# Changing a nanobody against a bacterial target

The target is a bacterial glutathione S-transferase N-terminal domain-containing protein.

Target sequence: MRVTDYPPPSSSSAGRSDPTSKAPVARQQVELYVTSWCPYCRKAEDFFRARGIPFKSYDIEKDNEAATRKNQLDKEGGVPFAVINGLTIHGFNPEVYADALRDSENAKIP

Starting nanobody (the binder), numbered sequentially: QVQLVESGGGLVQAGDSLRLACAASGITSSIDYMGWFRQAPGKEREYIARIDIRSGETYYADSVKGRYTISRDNAKNTAYLQMNSLKPEDTANYYCAAGGSYVRGGYYSFKMYWGQGTQVTVSS

In silico complex, binder last:
């Protein structure tokens, strides 16, 4: 019988923030390629920020190495360009972004 | 599909004014904004100003606020940058830019178009 004098870390029941179940696939690797004028680039950044997901954001007008990497990966052009756990996504679509994050969480199952 | 041609650069003295122009051609219905960036030698490209070509709403970087004014003439597909009280620190290559949003299959994207640049040199 487990002792229950360890109360919640809030809670677990919040489910959404259970720290023990979220040794996250830990390896959420999110890169965004953006420009300064791009309104949907801000929305993409805000998507990850609101969910507490770490990400790297590269301004391709200032970072030549990032611009080169994007050109090698992106056959369509345009920003934002996202790489979420290896999956390339052209443009911003929050449902697609969420699916990409969720699929990598599912991979934590042995 | 959108070409941008800048004009109006040159050599001036500190305190002078200059007016840059940027004429857009091609499929200009695809752009939402026109505006300006600059790049001084050895520095990163810096946003300066933009104008929403439909509403006329303007936006400025803090470094130039109060000294520069962006405007448009939609009949000529042209944006203007009026630069006043120029300082030697304003010396740079000035690039016209245009940008437009597009949607494909539920994905929201943004594309930028660039001019070749026009040099502004402000001597002290």
């Amino acid at each position: 019988m487990r002792v229950t004098d360890y109360p919640p870390p809030s809670s677990s029941s919040a489910g959404r923030s259970d720290p023990t179940s979220k040794a996250p696939v830990a390896r959420q690797q999110v890169e965004l390629y953006v420009t300064s004028w791009c309104p949907y680039c801000r929305k993409a950044e805000d998507f990850f920020r609101a969910r507490g997901i770490p990400f790297k954001s590269y301004d391709i007008e200032k970072d030549n190495e990032a611009a080169t990497r994007k050109n090698q990966l992106d056959k369509e052009g345009g920003v934002p360009f996202a790489v979420i756990n290896g999956l390339t996504i052209h443009g911003f679509n929050p449902e697609v972004y969420a699916d990409a994050l969720r699929d990598s969480e599912n991979a934590k199952i042995p | 599909q959108v070409q941008l041609v800048e004009s109006g650069g040159g050599l001036v003295q500190a305190g002078d004014s200059l007016r840059l122009a940027c004429a857009a051609s091609g499929i200009t219905s695809s752009i939402d904004y026109m505006g300006w960036f600059r790049q001084a030698p050895g520095k990163e490209r810096e946003y300066i100003a933009r104008i929403d070509i439909r509403s006329g709403e303007t936006y400025y970087a803090d470094s130039v606020k109060g000294r520069y004014t962006i405007s448009r003439d939609n009949a000529k597909n042209t944006a203007y940058l009026q630069m006043n009280s120029l300082k030697p620190e304003d010396t740079a290559n000035y690039y016209c830019a245009a940008g437009g949003s597009y949607v494909r299959g539920g994905y929201y994207s943004f594309k930028m178009y660039w001019g070749q640049g026009t040099q502004v040199t402000v001597s002290s």

All structures and effects described here are model predictions, untested by experiment.

## Mutant 1: tyrosine 107 to aspartate

Binder Tyr107, in CDR3, rests against target Ile89, Gly91, Asn93 and Val96. What verdict would you give this change against the starting design, the first running best?

Result: Very unfavourable; predicted binding falls sharply. Asp107 keeps only a hydrogen bond to target Asn93. A charge probably suits this largely nonpolar patch poorly.

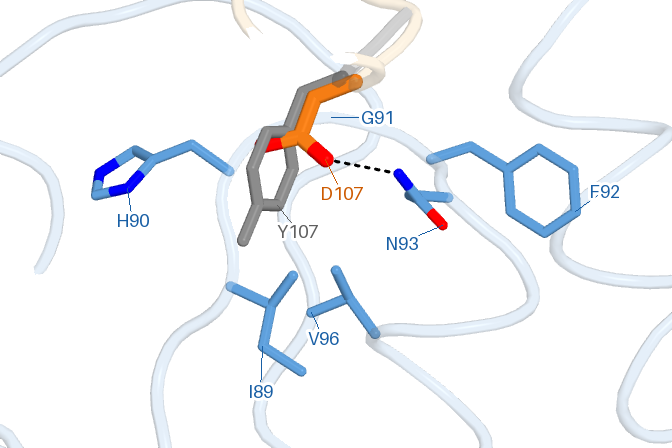
Tyrosine 107 to aspartate near target Ile89, Asn93 and Val96, with the old side chain gray, the new one orange and target residues blue. These views use one predicted model apiece and draw its polar contacts as dashes; the text goes by what most predictions agree on, which may be fewer bonds.

## Mutant 2: tyrosine 107 to alanine, methionine 112 to threonine

Binder Tyr107 covers that same patch, and Met112, also in CDR3, touches target Trp37. Will the target be bound less tightly?

Result: No, more tightly in the model, and this mutant becomes the running best. Ala107 touches target Gly91, Thr112 adds a hydrogen bond while still contacting Trp37, and binder Tyr33 reaches target Pro39. The new bond may help, though neither change is isolated. The ring at 107 appears dispensable.

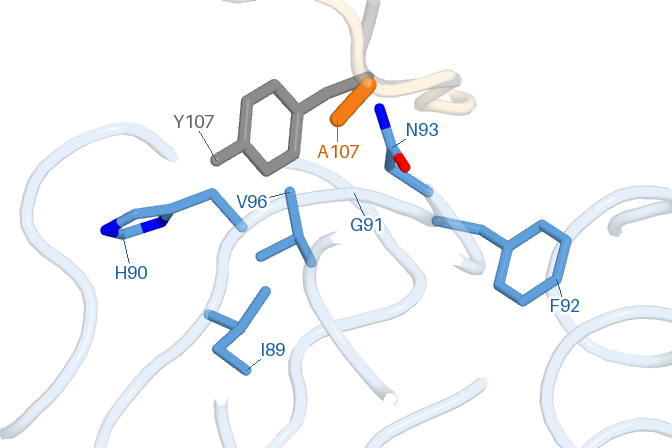
Tyrosine 107 to alanine near target Ile89, Gly91 and Asn93.

## Mutant 3: tyrosine 33 to valine, glycine 35 to tyrosine, arginine 50 to tyrosine, alanine 98 to leucine

Binder Tyr33 (CDR1) meets target Trp37 and Pro39. Arg50 (CDR2) also meets Trp37, which Gly35 and Ala98 only graze. Could these changes tighten the hold?

Result: No, a much looser hold is predicted. Val33, Tyr35 and Tyr50 touch target Trp37, but binder Phe37 and Ala97 lose it, and Leu98 finds no lasting partner. Added bulk may distort the pocket around the tryptophan.

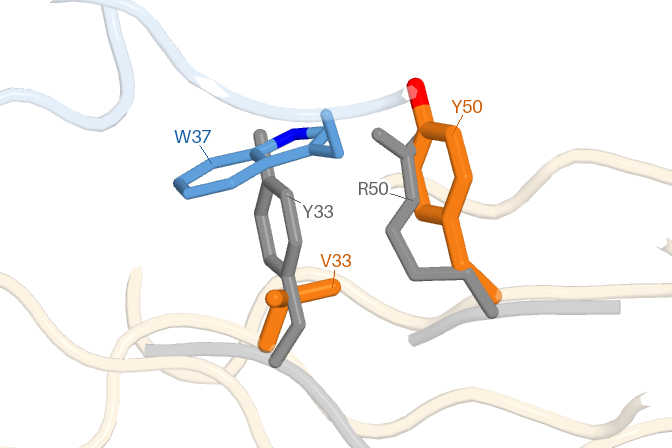
Tyrosine 33 to valine and arginine 50 to tyrosine around target Trp37, with the old binder laid onto the new pose.

## Mutant 4: tyrosine 59 to arginine

Binder Tyr59, in CDR2, just brushes target Met1. Is binding tightened or loosened?

Result: Loosened, going by the prediction. Arg59 makes no persistent target contact, and losing so faint a touch does not explain the drop.

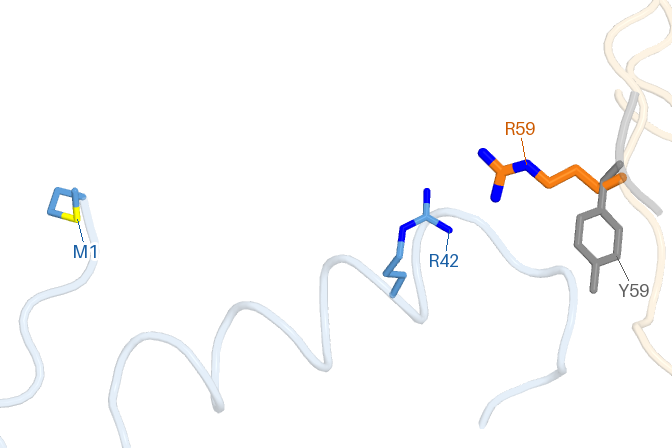
Tyrosine 59 to arginine near target Met1 and Arg42.

## Mutant 5: serine 55 to threonine, phenylalanine 110 to isoleucine

Binder Ser55 (CDR2) has no stable target contact. Phe110 (CDR3) lies against target Trp37, Cys38 and Pro39, and its backbone hydrogen-bonds to that of Val79. Does this pair weaken binding?

Result: Yes, greatly, according to the model. Thr55 stays off the target. Ile110 keeps the backbone bond and target Cys38, but trades Trp37 and Pro39 for Tyr40. Its branched shape may fit poorly, although Thr55 could contribute.

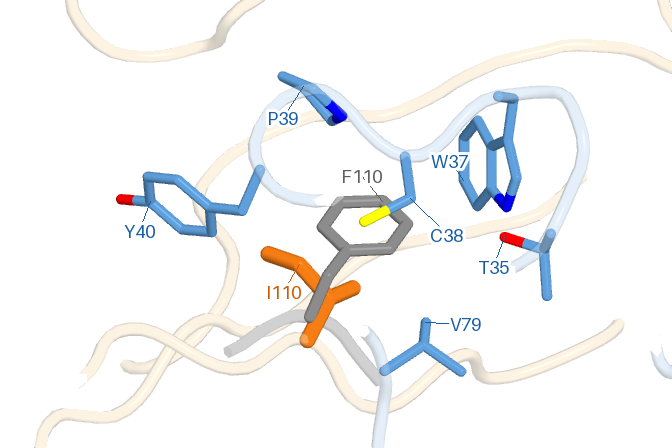
Phenylalanine 110 to isoleucine among target Trp37, Cys38, Pro39 and Tyr40.

## Mutant 6: tyrosine 102 to glutamine, threonine 112 to methionine

In CDR3, binder Tyr102 hydrogen-bonds to the target Gly77 backbone, and Thr112 to target Trp37. Which way, if any, does binding move?

Result: Downward; computed binding deteriorates. Gln102 has no lasting contact, and Met112 touches target Trp37 without a hydrogen bond. Either lost bond could be responsible.

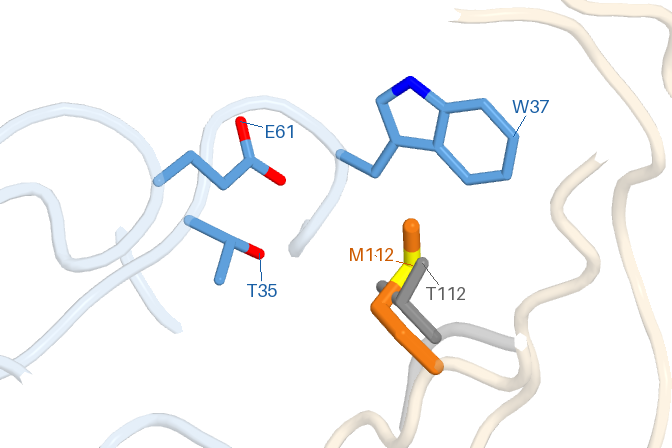
Threonine 112 to methionine near target Thr35, Trp37 and Glu61.

## Mutant 7: tyrosine 59 to glycine, glycine 99 to alanine, tyrosine 108 to aspartate, phenylalanine 110 to methionine

Binder Tyr59 skims target Met1, and Gly99 skims Trp37. Binder Tyr108 touches target Tyr40 and pairs backbones with Phe92, while Phe110 meets target Trp37, Cys38 and Pro39. What is your verdict on this set?

Result: Unfavourable; predicted binding goes down. Backbone bonds survive and Ala99 touches target Trp37, but Met110 leaves that residue and Thr112 loses its hydrogen bond to it. Disturbance there is a plausible cause, though no single change can be blamed.

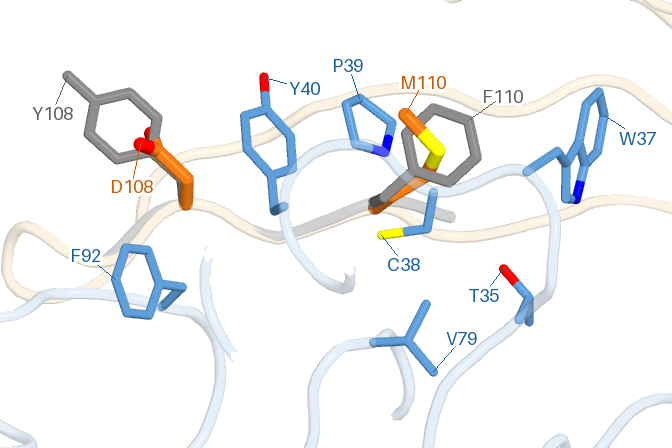
Phenylalanine 110 to methionine and tyrosine 108 to aspartate near target Trp37, Tyr40, Val79 and Phe92.

## Mutant 8: phenylalanine 110 to glutamate

Binder Phe110 sits against target Trp37, Cys38 and Pro39. Will the target be bound less tightly?

Result: Yes, far less tightly in the model. Glu110 loses target Trp37 and gains a hydrogen bond to the Tyr40 backbone. That bond probably cannot repay the cost of stripping water from a carboxylate in a hydrophobic site.

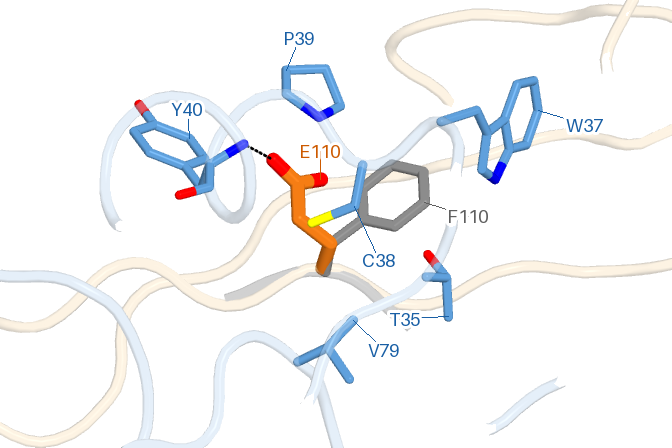
Phenylalanine 110 to glutamate among target Trp37, Cys38, Pro39 and Tyr40.

## Mutant 9: alanine 97 to isoleucine, serine 101 to lysine

In CDR3, binder Ala97 contacts target Trp37, and Ser101 contacts target Tyr40. Could this pair give a tighter hold?

Result: No, the modelled hold is much looser. Both contacts remain and Lys101 also reaches target Pro39, while binder Glu44 loses target Lys62. Crowding at 97 or charge at 101 could be the cause.

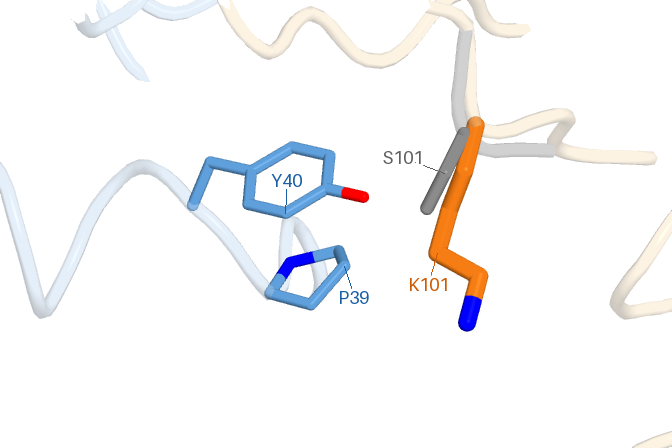
Serine 101 to lysine beside target Pro39 and Tyr40.

## Mutant 10: serine 101 to alanine

Binder Ser101 touches target Tyr40. Is binding tightened or loosened?

Result: Seemingly neither, in the prediction, so mutant 2 remains the running best. Ala101 keeps the contact, suggesting that the serine hydroxyl adds little.

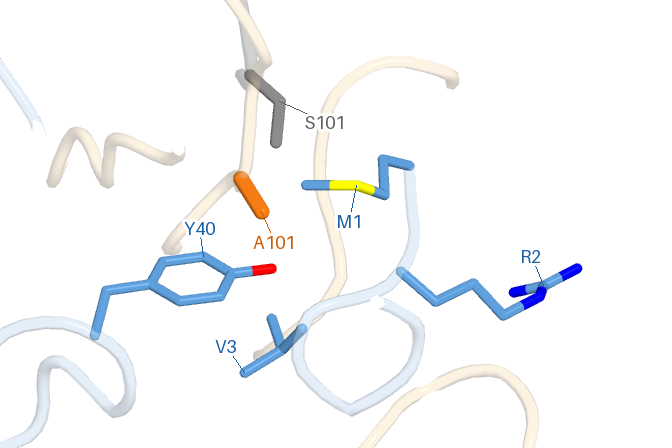
Serine 101 to alanine near target Val3 and Tyr40.

## Mutant 11: serine 101 to phenylalanine

Binder Ser101 again starts beside target Tyr40. Does this change weaken binding?

Result: No, it is predicted to strengthen it, making this the running best. Phe101 spans target Val3, Pro39 and Tyr40. Its ring probably buries nonpolar surface that serine and alanine cannot reach.

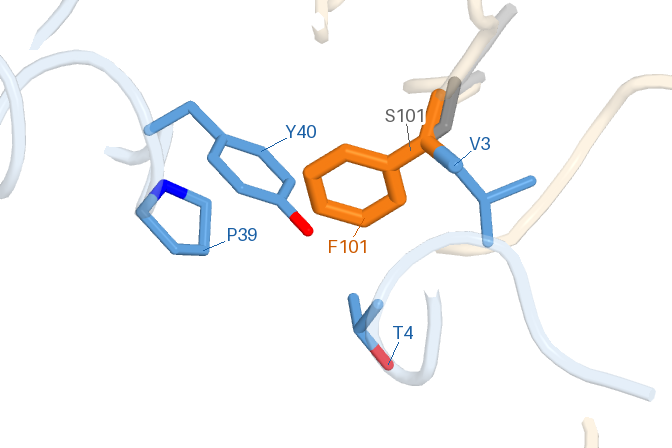
Serine 101 to phenylalanine near target Val3, Pro39 and Tyr40, with the old binder laid onto the new pose.

## Mutant 12: valine 103 to tyrosine, serine 109 to leucine, phenylalanine 110 to methionine, threonine 112 to aspartate

In CDR3, binder Val103 touches target Tyr6, and Ser109 grazes target Val79, His90 and Gly91. Binder Phe110 now meets target Trp37, Cys38 and Val79, and Thr112 hydrogen-bonds to Trp37. Which way, if any, does binding move?

Result: Upward; computed binding improves, and this mutant becomes the running best. Tyr103 has no stable contact, Leu109 settles against target Gly91, Met110 holds Trp37 and Cys38, and Asp112 preserves the hydrogen bond. Binder framework Arg45 gains a salt bridge to target Glu61, and Lys111 bonds to the target Glu76 backbone. These gains may outweigh binder Tyr102 losing its bond, but the credit cannot be divided.

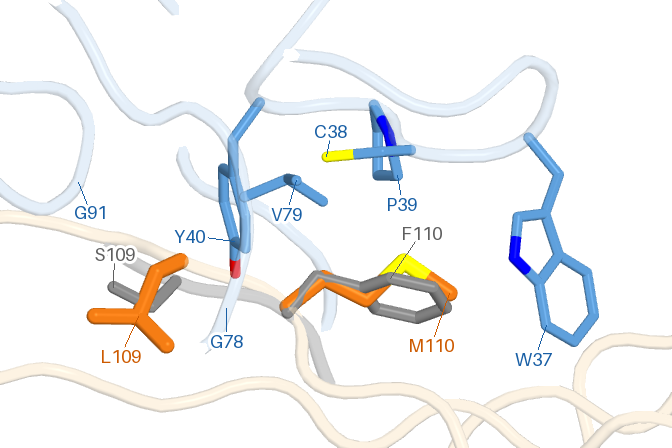
Phenylalanine 110 to methionine and serine 109 to leucine near target Trp37, Cys38, Val79 and Gly91.

## Mutant 13: methionine 110 to glutamate

Binder Met110 touches target Trp37 and Cys38 and pairs backbones with Val79. What verdict would you give this change?

Result: Very unfavourable; predicted binding drops steeply. The model cannot place the binder reliably, so the new contacts are unknown. As in mutant 8, burying a charge is the likely problem.

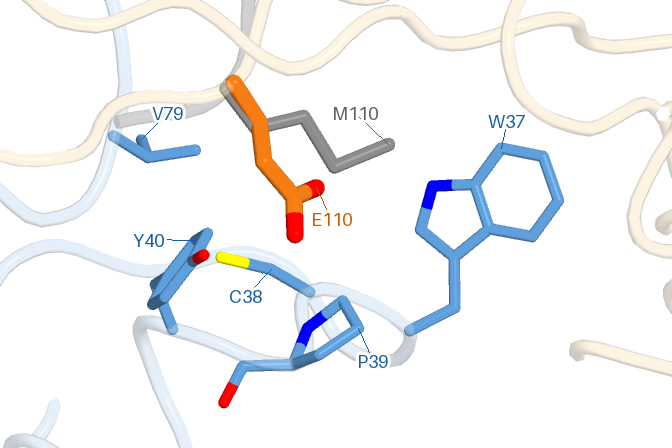
Methionine 110 to glutamate near target Trp37, Cys38 and Val79.

## Mutant 14: arginine 50 to tryptophan

Binder Arg50 lies against target Trp37. Will the target be bound less tightly?

Result: Yes, much less tightly by prediction, and no trustworthy binding arrangement emerges. A rigid ring may not fit where flexible arginine does, consistent with Tyr50 in mutant 3.

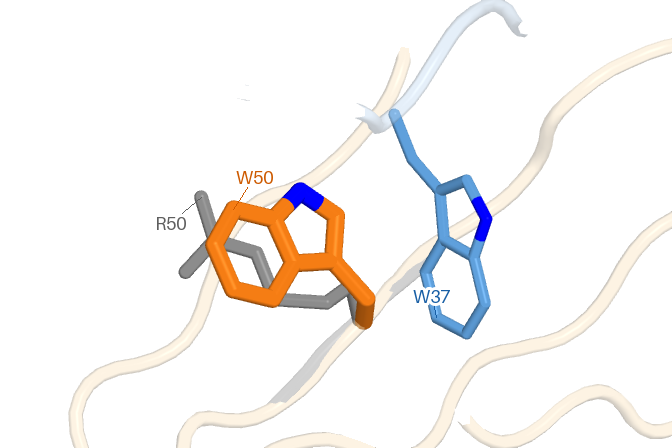
Arginine 50 to tryptophan beside target Trp37, with the mutant laid onto the earlier design's pose.

## Mutant 15: serine 30 to glutamate, glycine 99 to serine

Binder Ser30 (CDR1) has no lasting target contact, and Gly99 (CDR3) only brushes target Trp37. Could these changes tighten the hold?

Result: No, a far looser hold is expected. Glu30 contacts target Arg2, including through a backbone hydrogen bond, and Ser99 meets target Trp37. These gains do not explain the loss. Position 99 may lack room for a side chain, which would also fit mutant 7.

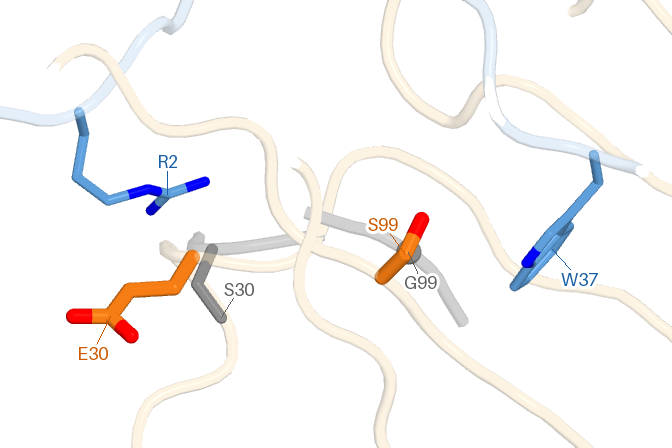
Serine 30 to glutamate and glycine 99 to serine near target Arg2 and Trp37.

## Mutant 16: phenylalanine 101 to valine, arginine 104 to tryptophan

In CDR3, binder Phe101 covers target Pro39 and Tyr40, and Arg104 forms a salt bridge with target Glu76. Is binding tightened or loosened?

Result: Loosened, by the look of the model. Val101 retains only target Tyr40, and Trp104 touches Glu76 and His90 without a salt bridge. Reduced nonpolar cover, the lost charge pair, or both may account for it.

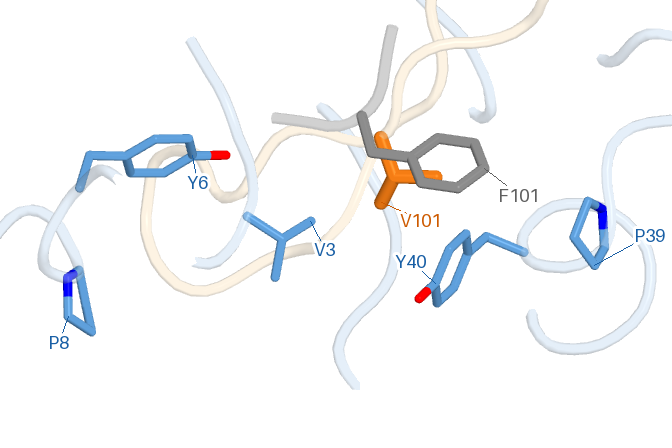
Phenylalanine 101 to valine near target Pro39 and Tyr40.

## Mutant 17: leucine 109 to glycine, aspartate 112 to proline

Binder Leu109 rests on target Gly91, and Asp112 hydrogen-bonds to target Trp37. Does this pair weaken binding?

Result: Yes, in the prediction it does. Gly109 only skims the target, Pro112 leaves target Trp37, and binder Arg45 loses its salt bridge to target Glu61. Besides removing contacts, either change may reshape CDR3.

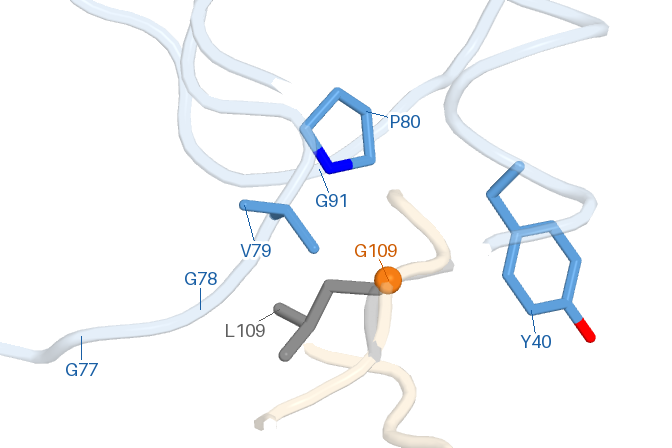
Leucine 109 to glycine near target Val79, Pro80 and Gly91.

## The best design and what the target wants

Mutant 12 is the best overall, with a confidently modelled interface and much stronger predicted binding than the start. It carries binder Phe101, Tyr103, Ala107, Leu109, Met110 and Asp112.

Final sequence: QVQLVESGGGLVQAGDSLRLACAASGITSSIDYMGWFRQAPGKEREYIARIDIRSGETYYADSVKGRYTISRDNAKNTAYLQMNSLKPEDTANYYCAAGGFYYRGGAYLMKDYWGQGTQVTVSS

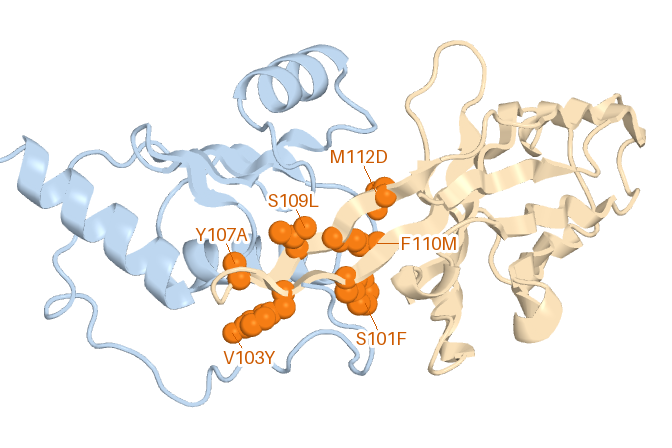
The whole final complex, with the target pale blue, the binder pale orange and side chains that differ from the start as orange spheres.

The predictions favor a close-fitting pocket for target Trp37, lined by binder Tyr33, Phe37, Tyr47, Arg50, Ala97, Met110 and Asp112. Binder position 110 appears to need a hydrophobic side chain such as phenylalanine or methionine, and 112 a small hydrogen-bonding one such as threonine or aspartate. An aromatic ring at binder 101, over target Pro39 and Tyr40, is the only gain traced to a single change.

The favored design also pairs the backbones of binder Tyr108 and Met110 with target Phe92 and Val79, and sets nonpolar Ala107 and Leu109 against target Gly91. Its salt bridges join binder Arg45 to target Glu61 and binder Arg104 to target Glu76.

The predictions argue against acidic residues at binder 107 and 110, tryptophan at 50 and arginine at 59. Less certainly, because those changes come in groups, they also disfavor extra bulk near target Trp37 at binder 35, 97 and 99.